Side-chain replacements in a minibinder against methylphosphotriester-DNA alkyltransferase

The site posed a problem of mixed chemistry: a binder had to cover basic side chains, hydroxyls and exposed loop backbone at one end, and nonpolar helical surface edged with charges at the other. The target was methylphosphotriester-DNA alkyltransferase from Lactobacillaceae, and the binder was 90 residues long. All structures and binding changes described here were computed predictions, not observations.

Target sequence: MYSLTKKRWQAIHDQDKSYNGSFIYGVATDHRVCSPSCIHGKETNPDDIRIFKTDDEALFEGFKPCSECQPFGEISDKAELVFQVKEYIAAHYKNRITLDSLSEDFHISSGILHRAFMTIADETPQNYLLRVRMFHAKKLLRDGKDSVALVGLKVGIPNLSYFNTVFKQQVGVTAVQYRRQNK

Starting binder: SELEELLKIAEEAKEEISEAKDDEEARDEANEAYQRLLNVAAKLGEFPGIFPELREPMDAIKTYKLTKKELLKQVDILISIFKKYLEMPQ

Predicted complex (target, then binder):
């Protein structure tokens, strides 16, 4: 049973997005239910706040969803999906991964997957894959003596020209420069 | 950074679970912490090795089956993981 604790009140007042999906709150004066990060939280009197664990609890008590914050949202489901896909990419980055292959593997449309990533992480799955590959490329450059071409191959980017372009774009210096600066 | 936020959330969760009066209240606090951790962890772009390490303790704190003592142990594991990665170079 959730109550309006000091912590939950502070989350509402500060519009703390990290609490989205963990509870929703009702405003008794408006009969409106909001997400913790709702813009209305700063001006809401704590005496008027009621905590709900689920959409159904709020609806059963006669509360209606705020039009501004979509408190009955899919944020928790999207965060779970993005976490699972990031875990998968981190484990399989050496292999060919495309939006289509992720769509097939997770049994979800490419459009839904792309939107979940943009909503939750503000980047595409493909850009995340590149960042993972660059993370491992930096480690190989620091810790080993493999040629830059072999490093690219080992992290799943066999095209050397493309590898060099992405590495400089993502890391800020060339792969050769990175090795020299971080031996 | 997201790692600093994750550590802060885990430490707050430890405090709230420690202050819980019984296992049911501890489970409610742990479930809230799970969602907060998930929202931030899903944004992580660095240190991809962290994700396999997070899976078990994250799954454990959301199950509504652990005692207060068991939950605190899992949260301590999470704190340890976040501190380890905060000490790692980019």
């Amino acid at each position: 049973m959730y109550s309006l604790t000091k912590k939950r009140w502070q989350a509402i007042h500060d519009q703390d997005k990290s609490y989205n999906g963990s509870f929703i709150y009702g405003v008794a004066t408006d009969h409106r239910v909001c997400s913790p990060s709702c813009i209305h939280g700063k001006e809401t009197n704590p005496d008027d706040i009621r905590i709900f664990k689920t959409d159904d609890e709020a609806l059963f008590e006669g509360f209606k969803p705020c039009s501004e914050c979509q408190p009955f949202g899919e944020i928790s489901d999207k965060a779970e999906l993005v976490f699972q896909v990031k875990e998968y990419i981190a484990a399989h980055y050496k292999n060919r991964i495309t939006l289509d292959s992720l769509s097939e593997d997770f049994h979800i449309s490419s459009g839904i997957l792309h939107r979940a990533f943009m909503t939750i992480a503000d980047e595409t799955p493909q850009n995340y894959l590149l960042r993972v590959r660059m993370f491992h490329a930096k480690k190989l450059l620091r810790d080993g003596k493999d040629s830059v071409a072999l490093v690219g191959l080992k992290v799943g980017i066999p095209n050397l020209s493309y590898f060099n372009t992405v590495f400089k774009q993502q890391v800020g210096v060339t792969a050769v420069q990175y090795r020299r600066q971080n031996k | 950074s997201e790692l600093e936020e994750l550590l802060k959330i885990a430490e707050e969760a430890k405090e709230e679970i420690s202050e819980a009066k019984d296992d049911e209240e501890a489970r409610d606090e742990a479930n809230e912490a799970y969602q907060r951790l998930l929202n931030v962890a899903a944004k992580l772009g660095e240190f991809p090795g962290i994700f396999p390490e997070l899976r078990e303790p994250m799954d454990a704190i959301k199950t509504y089956k652990l005692t207060k003592k068991e939950l605190l142990k899992q949260v301590d594991i999470l704190i340890s993981i976040f501190k380890k990665y905060l000490e790692m170079p980019q």

The binder's second helix ran from Glu32, paired with target Lys7 and Arg8, to Leu38 and Ala41, resting on target Phe83. Its third helix set Pro48 against target Val132 and Phe135. Each trial modified the current lead, and replacements were carried forward only when predicted binding improved.

Trial 1 entered p.Asn31His/p.Arg36Leu/p.Lys43Trp; relative to the starting design, predicted binding deteriorated sharply. No reliable pose emerged. Leucine could not supply the side-chain hydrogen bonds of binder Arg36 to target Ser18 and Tyr19, and tryptophan may have crowded target Ile120, but the effects could not be separated.

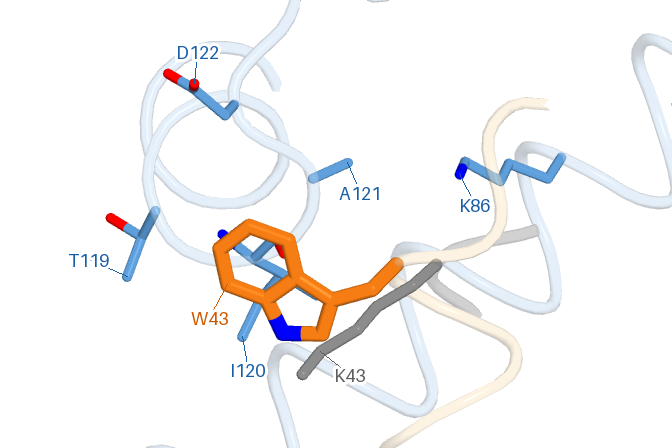
Replacement p.Lys43Trp, with the old side chain gray, the new one orange, and target residues including Lys86, Ile120 and Ala121 blue. In every panel, a dashed line is a polar contact in that particular model; the text counts only contacts that most of the models share.

Trial 2 considered p.Ala42Asp, which greatly worsened modelled binding. Binder Ala42 had sat against target Ala79 and Val82, and the variant could not be placed with confidence. Burying a carboxylate among nonpolar groups was the likely cost.

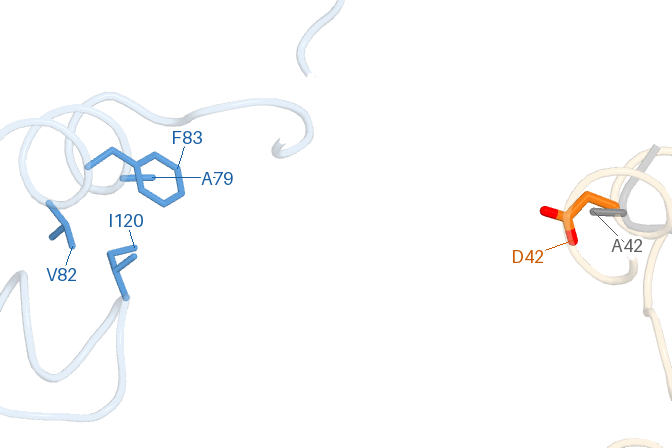
Replacement p.Ala42Asp beside target Ala79, Val82, Phe83 and Ile120.

With p.Ile9Arg/p.Gln35Tyr/p.Lys43Phe in trial 3, the binder was expected to bind less avidly. Its Tyr35 still covered target Gly21 and Ser22 but lacked glutamine's hydrogen bond to Ser76. Binder Phe43 met target Ile120, while binder Arg9 stayed peripheral. The missing bond was a plausible cause, though it was not isolated.

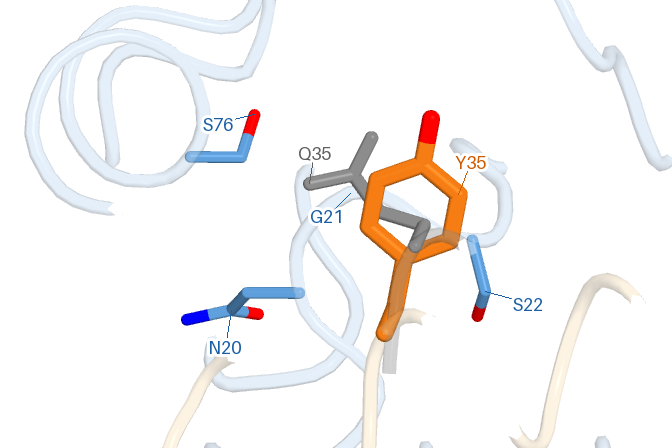
Replacement p.Gln35Tyr with target Asn20, Gly21, Ser22 and Ser76.

With p.Ala42Val in place in trial 4, the binder outperformed the current lead in the prediction and succeeded it. Valine kept alanine's contacts, including a backbone hydrogen bond to target Lys86, and also reached target Phe83 and Ile120. Given the aspartate result, this suggested a nonpolar hollow that alanine had underfilled.

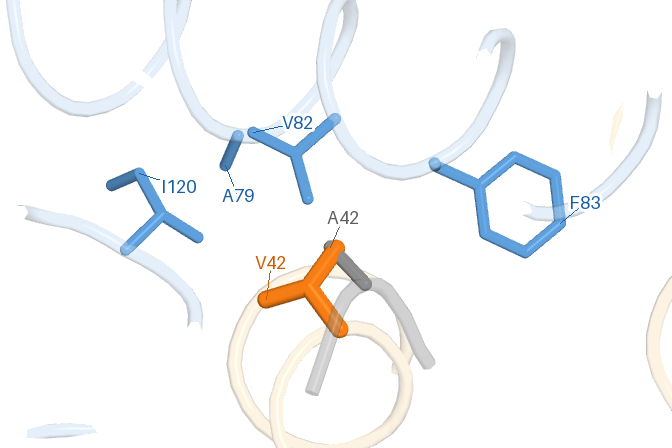
Replacement p.Ala42Val beside target Ala79, Val82, Phe83 and Ile120.

Trial 5 flagged p.Glu5Ser/p.Gly45Pro/p.Pro48Met for a predicted affinity loss. Binder Ser5 made no lasting contact, Pro45 kept the backbone hydrogen bond to target Arg131, and binder Met48 still lay on target Val132 and Phe135. The contacts did not explain the loss; relocating a proline may have strained the turn into the third helix.

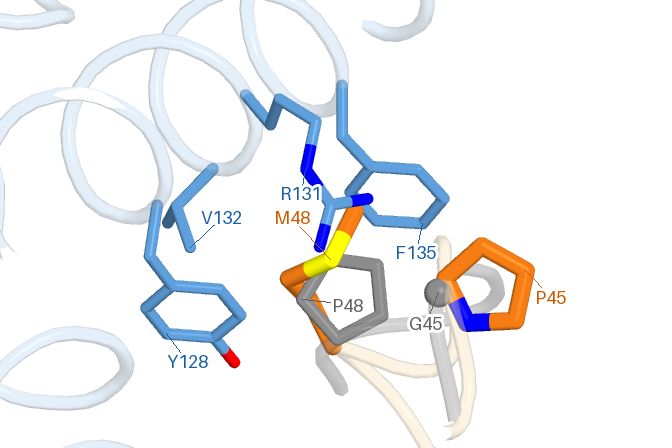
Replacements p.Gly45Pro/p.Pro48Met with target Tyr128, Arg131, Val132 and Phe135.

Trial 6 entered p.Lys43Met; relative to the current lead, computed binding persisted essentially unchanged. Methionine, like lysine, only grazed target Ile120, so removing the charge apparently mattered little. The binder kept Lys43.

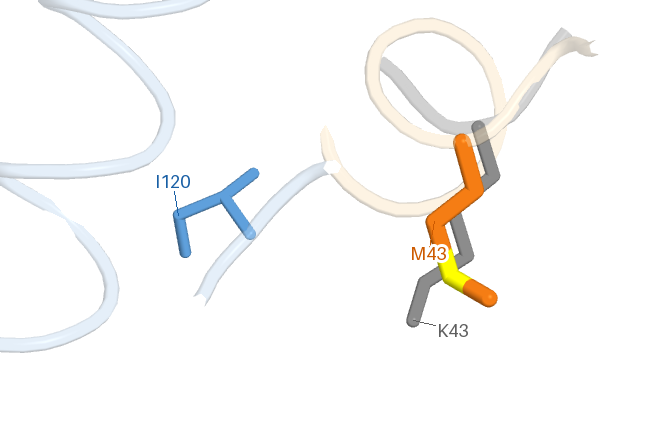
Replacement p.Lys43Met near target Ile120.

Trial 7 considered p.Asp28Glu, which tended to leave predicted binding alone. The longer acid gave up contact with target Tyr2 but preserved the salt bridge to Lys53, suggesting that either length served.

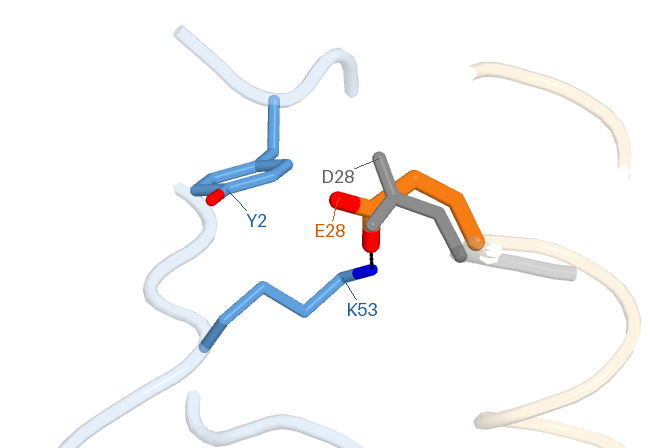
Replacement p.Asp28Glu with target Tyr2 and Lys53.

With p.Glu29Gly in trial 8, the binder was expected to bind much as before. Its salt bridges from Glu29 and Glu32 to target Lys7 disappeared, while its Asp28 gained one to target Arg8. The neighbouring acids seemed able to cover for one another.

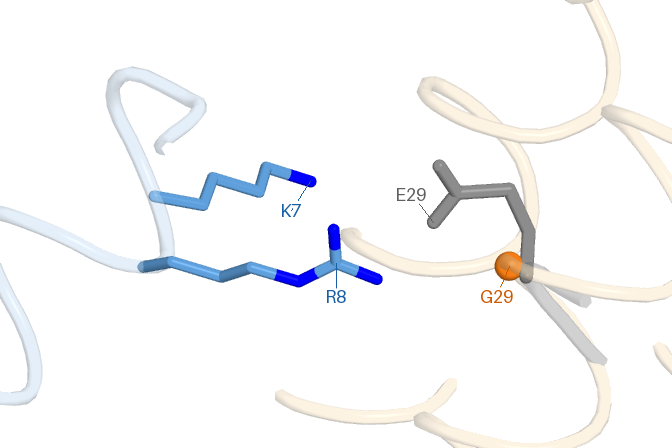
Replacement p.Glu29Gly near target Lys7 and Arg8.

With p.Pro52Ala in place in trial 9, the binder outperformed the current lead in the model, and Ala52 was carried forward with Val42. Alanine surrendered proline's contacts with target Ala90 and Ala91 and merely brushed Glu87. However, binder Pro48 now reached target Ala90, and binder Gln35 settled against target Ser76. Removing a proline from within the third helix may have improved its seating.

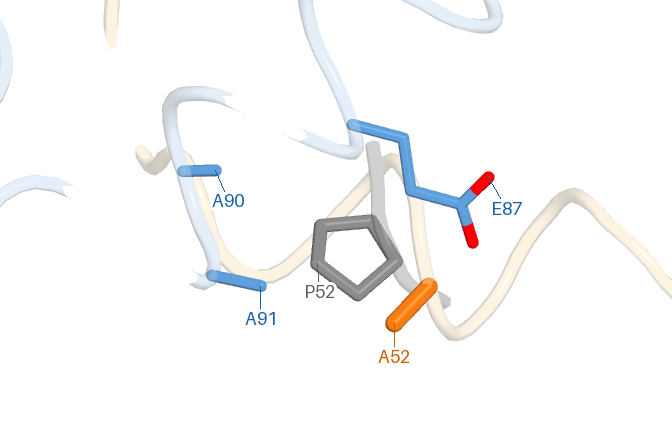
Replacement p.Pro52Ala with target Glu87, Ala90 and Ala91.

Trial 10 flagged p.Thr67Asn as neutral for predicted affinity. Neither side chain at this binder loop position engaged the target steadily, which probably explained the indifference.

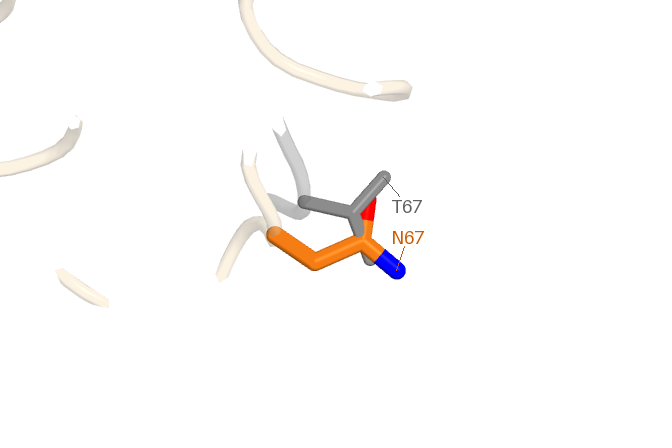
Replacement p.Thr67Asn, with no target residue near enough to draw.

Trial 11 entered p.Asn31Met/p.Lys43Met/p.Gln90Asn; relative to the current lead, predicted binding improved, and all three were kept. Binder Met43 lay against target Ala121, binder Asn90 formed a backbone hydrogen bond to target Arg142, and binder Met31 had no stable partner. None could be credited individually, and Met43 alone had been neutral in an earlier lead.

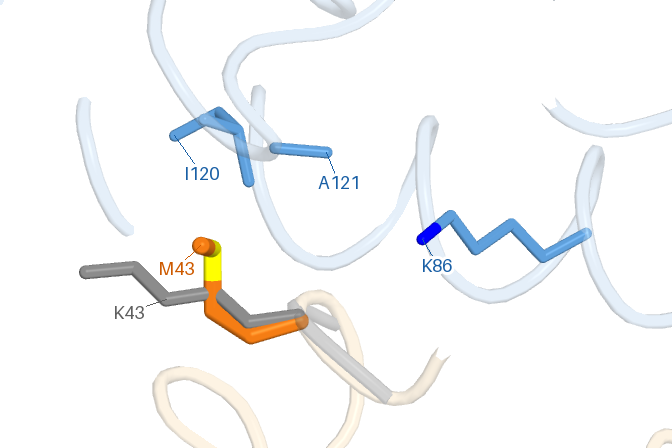
Replacement p.Lys43Met beside target Lys86, Ile120 and Ala121.

Trial 12 considered p.Glu32Gln, which worsened modelled binding. The amide stayed against target Tyr19 but traded salt bridges to Lys7 and Arg8 for a hydrogen bond to Arg8. Binder Glu29 also lost its pairing with target Lys7. Since side-chain size hardly changed, the negative charge probably mattered.

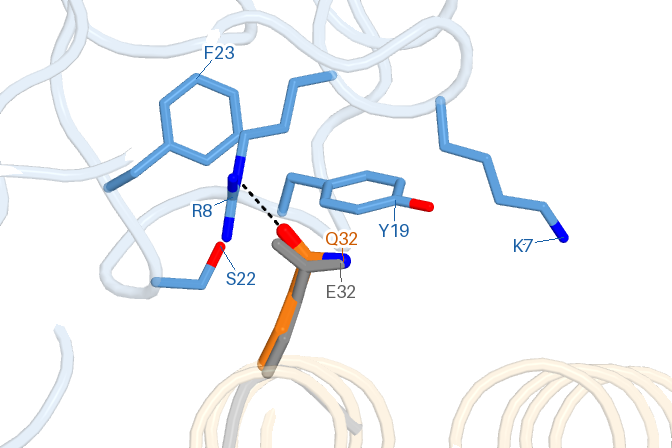
Replacement p.Glu32Gln with target Lys7, Arg8, Tyr19 and Ser22.

With p.Pro48Leu in trial 13, the binder was expected to bind far less avidly. Leucine kept target Val132 and Phe135 but exchanged Ala90 and His136 for Tyr128 and Arg131. Binder Met43 and Phe47 lost their packing, and Arg55 lost its salt bridge to target Glu87. As with methionine earlier, a longer, flexible side chain may have substituted poorly for a compact ring at the helix start.

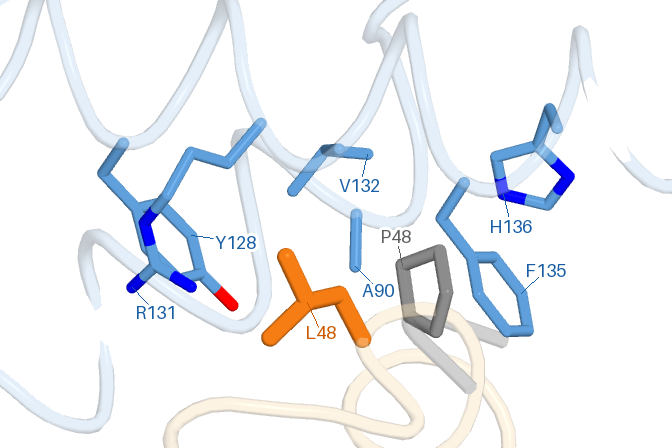
Replacement p.Pro48Leu among target Ala90, Tyr128, Arg131, Val132, Phe135 and His136.

With p.Asn39His in place in trial 14, the binder fell far below the current lead in predicted binding. Asparagine had hydrogen-bonded to the target backbone at Ser18 and Asn20, whereas histidine held only Asn20. Binder Arg36 also lost its bond to target Ser18. The ring probably could not reproduce the small amide's fit against this loop.

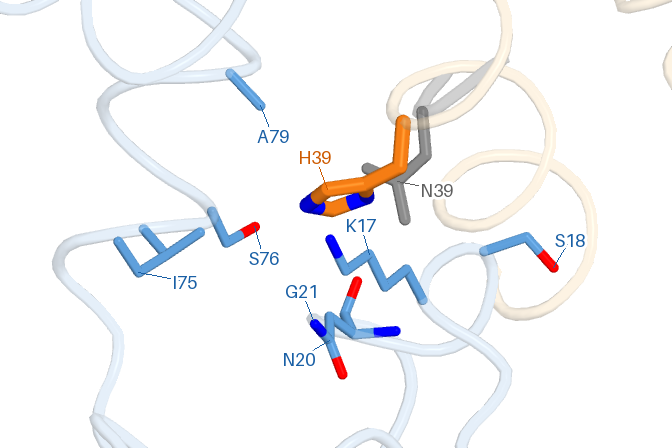
Replacement p.Asn39His with target Ser18, Asn20 and Ala79.

Trial 15 flagged p.Val42Ala/p.Phe47His/p.Asn90Gln for a computed affinity loss. Alanine no longer reached target Phe83 or Ile120, and histidine only skimmed target Phe135, where phenylalanine had rested. Glutamine retained the backbone bond to target Arg142. Reduced nonpolar contact was the likely cause, consistent with trial 4, though each replacement's share was unresolved.

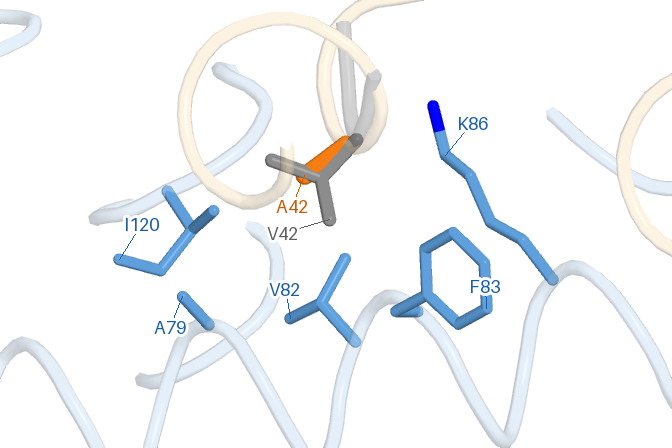
Replacement p.Val42Ala beside target Val82, Phe83, Lys86 and Ile120.

Trial 16 entered p.Glu32Phe; relative to the current lead, predicted binding deteriorated severely. The ring touched target Tyr2, Arg8, Ser22 and Phe23, but the salt bridges from binder positions 29 and 32 were gone. Bulk apparently could not replace charge, and phenylalanine lacked even the hydrogen bond that glutamine had offered.

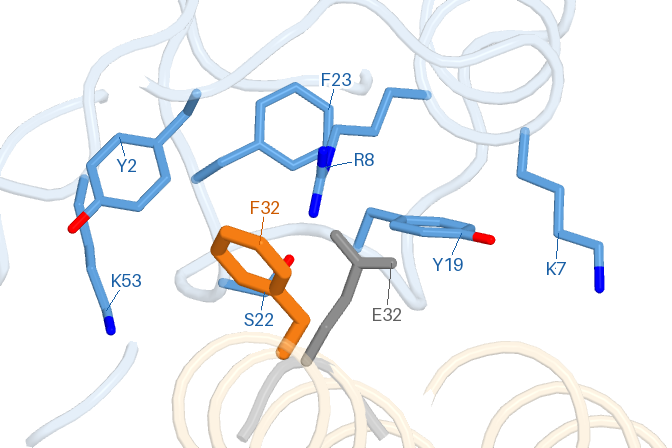
Replacement p.Glu32Phe among target Tyr2, Lys7, Arg8, Ser22 and Phe23.

Trial 17 considered p.Glu29Val/p.Asn39Lys/p.Phe47His, which made modelled binding much worse. The pose shifted, valine and lysine found no steady partners, and histidine scarcely reached target Phe135. Because binder position 29 had tolerated glycine, suspicion fell on the lost bonds from Asn39 to the target backbone, perhaps compounded by His47 on the binder.

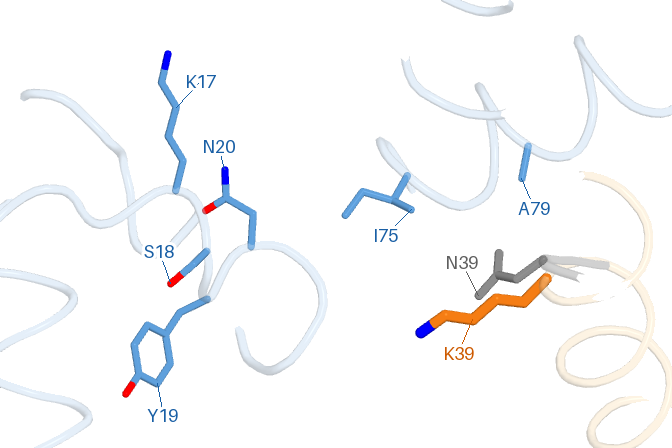
Replacement p.Asn39Lys with target Lys17, Ser18, Tyr19 and Asn20.

With p.Arg36Thr in trial 18, the binder was expected to bind less avidly. Threonine still touched target Tyr19 but hydrogen-bonded to Ser22 instead of Ser18 and Tyr19, and binder Gln35 lost its bond to target Ser76. The new contacts apparently did not make up for arginine's reach.

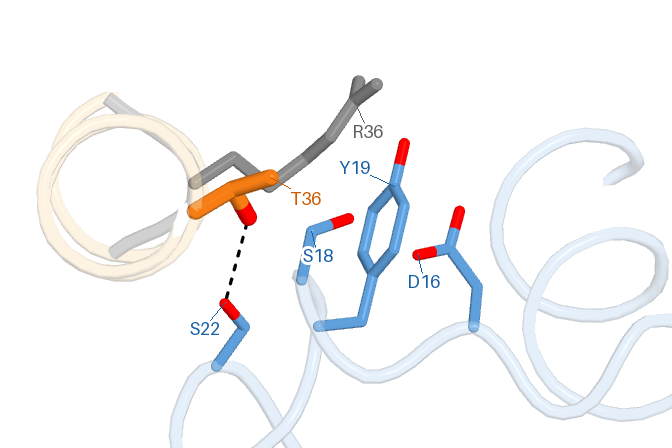
Replacement p.Arg36Thr with target Asp16, Ser18, Tyr19 and Ser22.

The best design overall came from trial 11 and carried p.Asn31Met/p.Ala42Val/p.Lys43Met/p.Pro52Ala/p.Gln90Asn. Its interface was modelled with confidence, and its predicted binding was far better than that of the starting design.

Final binder: SELEELLKIAEEAKEEISEAKDDEEARDEAMEAYQRLLNVAVMLGEFPGIFAELREPMDAIKTYKLTKKELLKQVDILISIFKKYLEMPN

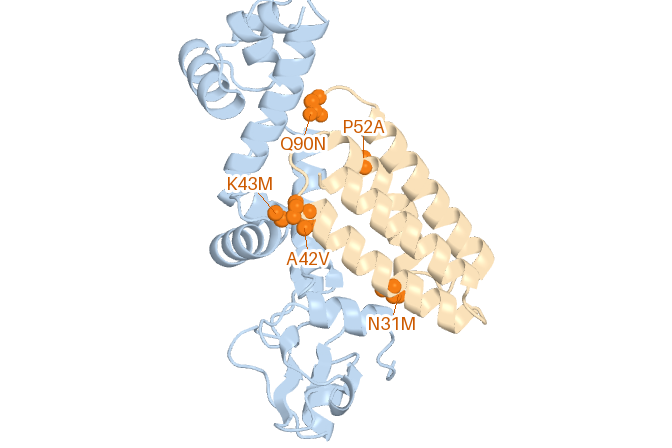
The final complex, with the target pale blue, the binder pale orange, and side chains that differ from the start as orange spheres.

At the polar end of the site, the predictions favored an acid at binder position 32 facing target Lys7 and Arg8, a long hydrogen-bond donor at 36 for target Ser18 and Tyr19, and a small amide at 39 for the target loop backbone. Support for binder Gln35 was less direct. At the nonpolar end, they favored valine at binder position 42 against target Val82, Phe83 and Ile120, proline at 48, alanine over proline at 52, and probably phenylalanine at 47. Binder Leu38, Ala41, Phe51 and Leu54 surrounded target Phe83 but were never varied.

Binder positions 28, 29, 43 and 67 tolerated the single replacements tried, while Met31, Met43 and Asn90 were favored only as a group. The predictions argued against an acid at 42, a longer side chain in place of Pro48, removal of the charge at 32, and replacements that disturbed the hydrogen bonds from 36 and 39, even when these made new contacts of their own.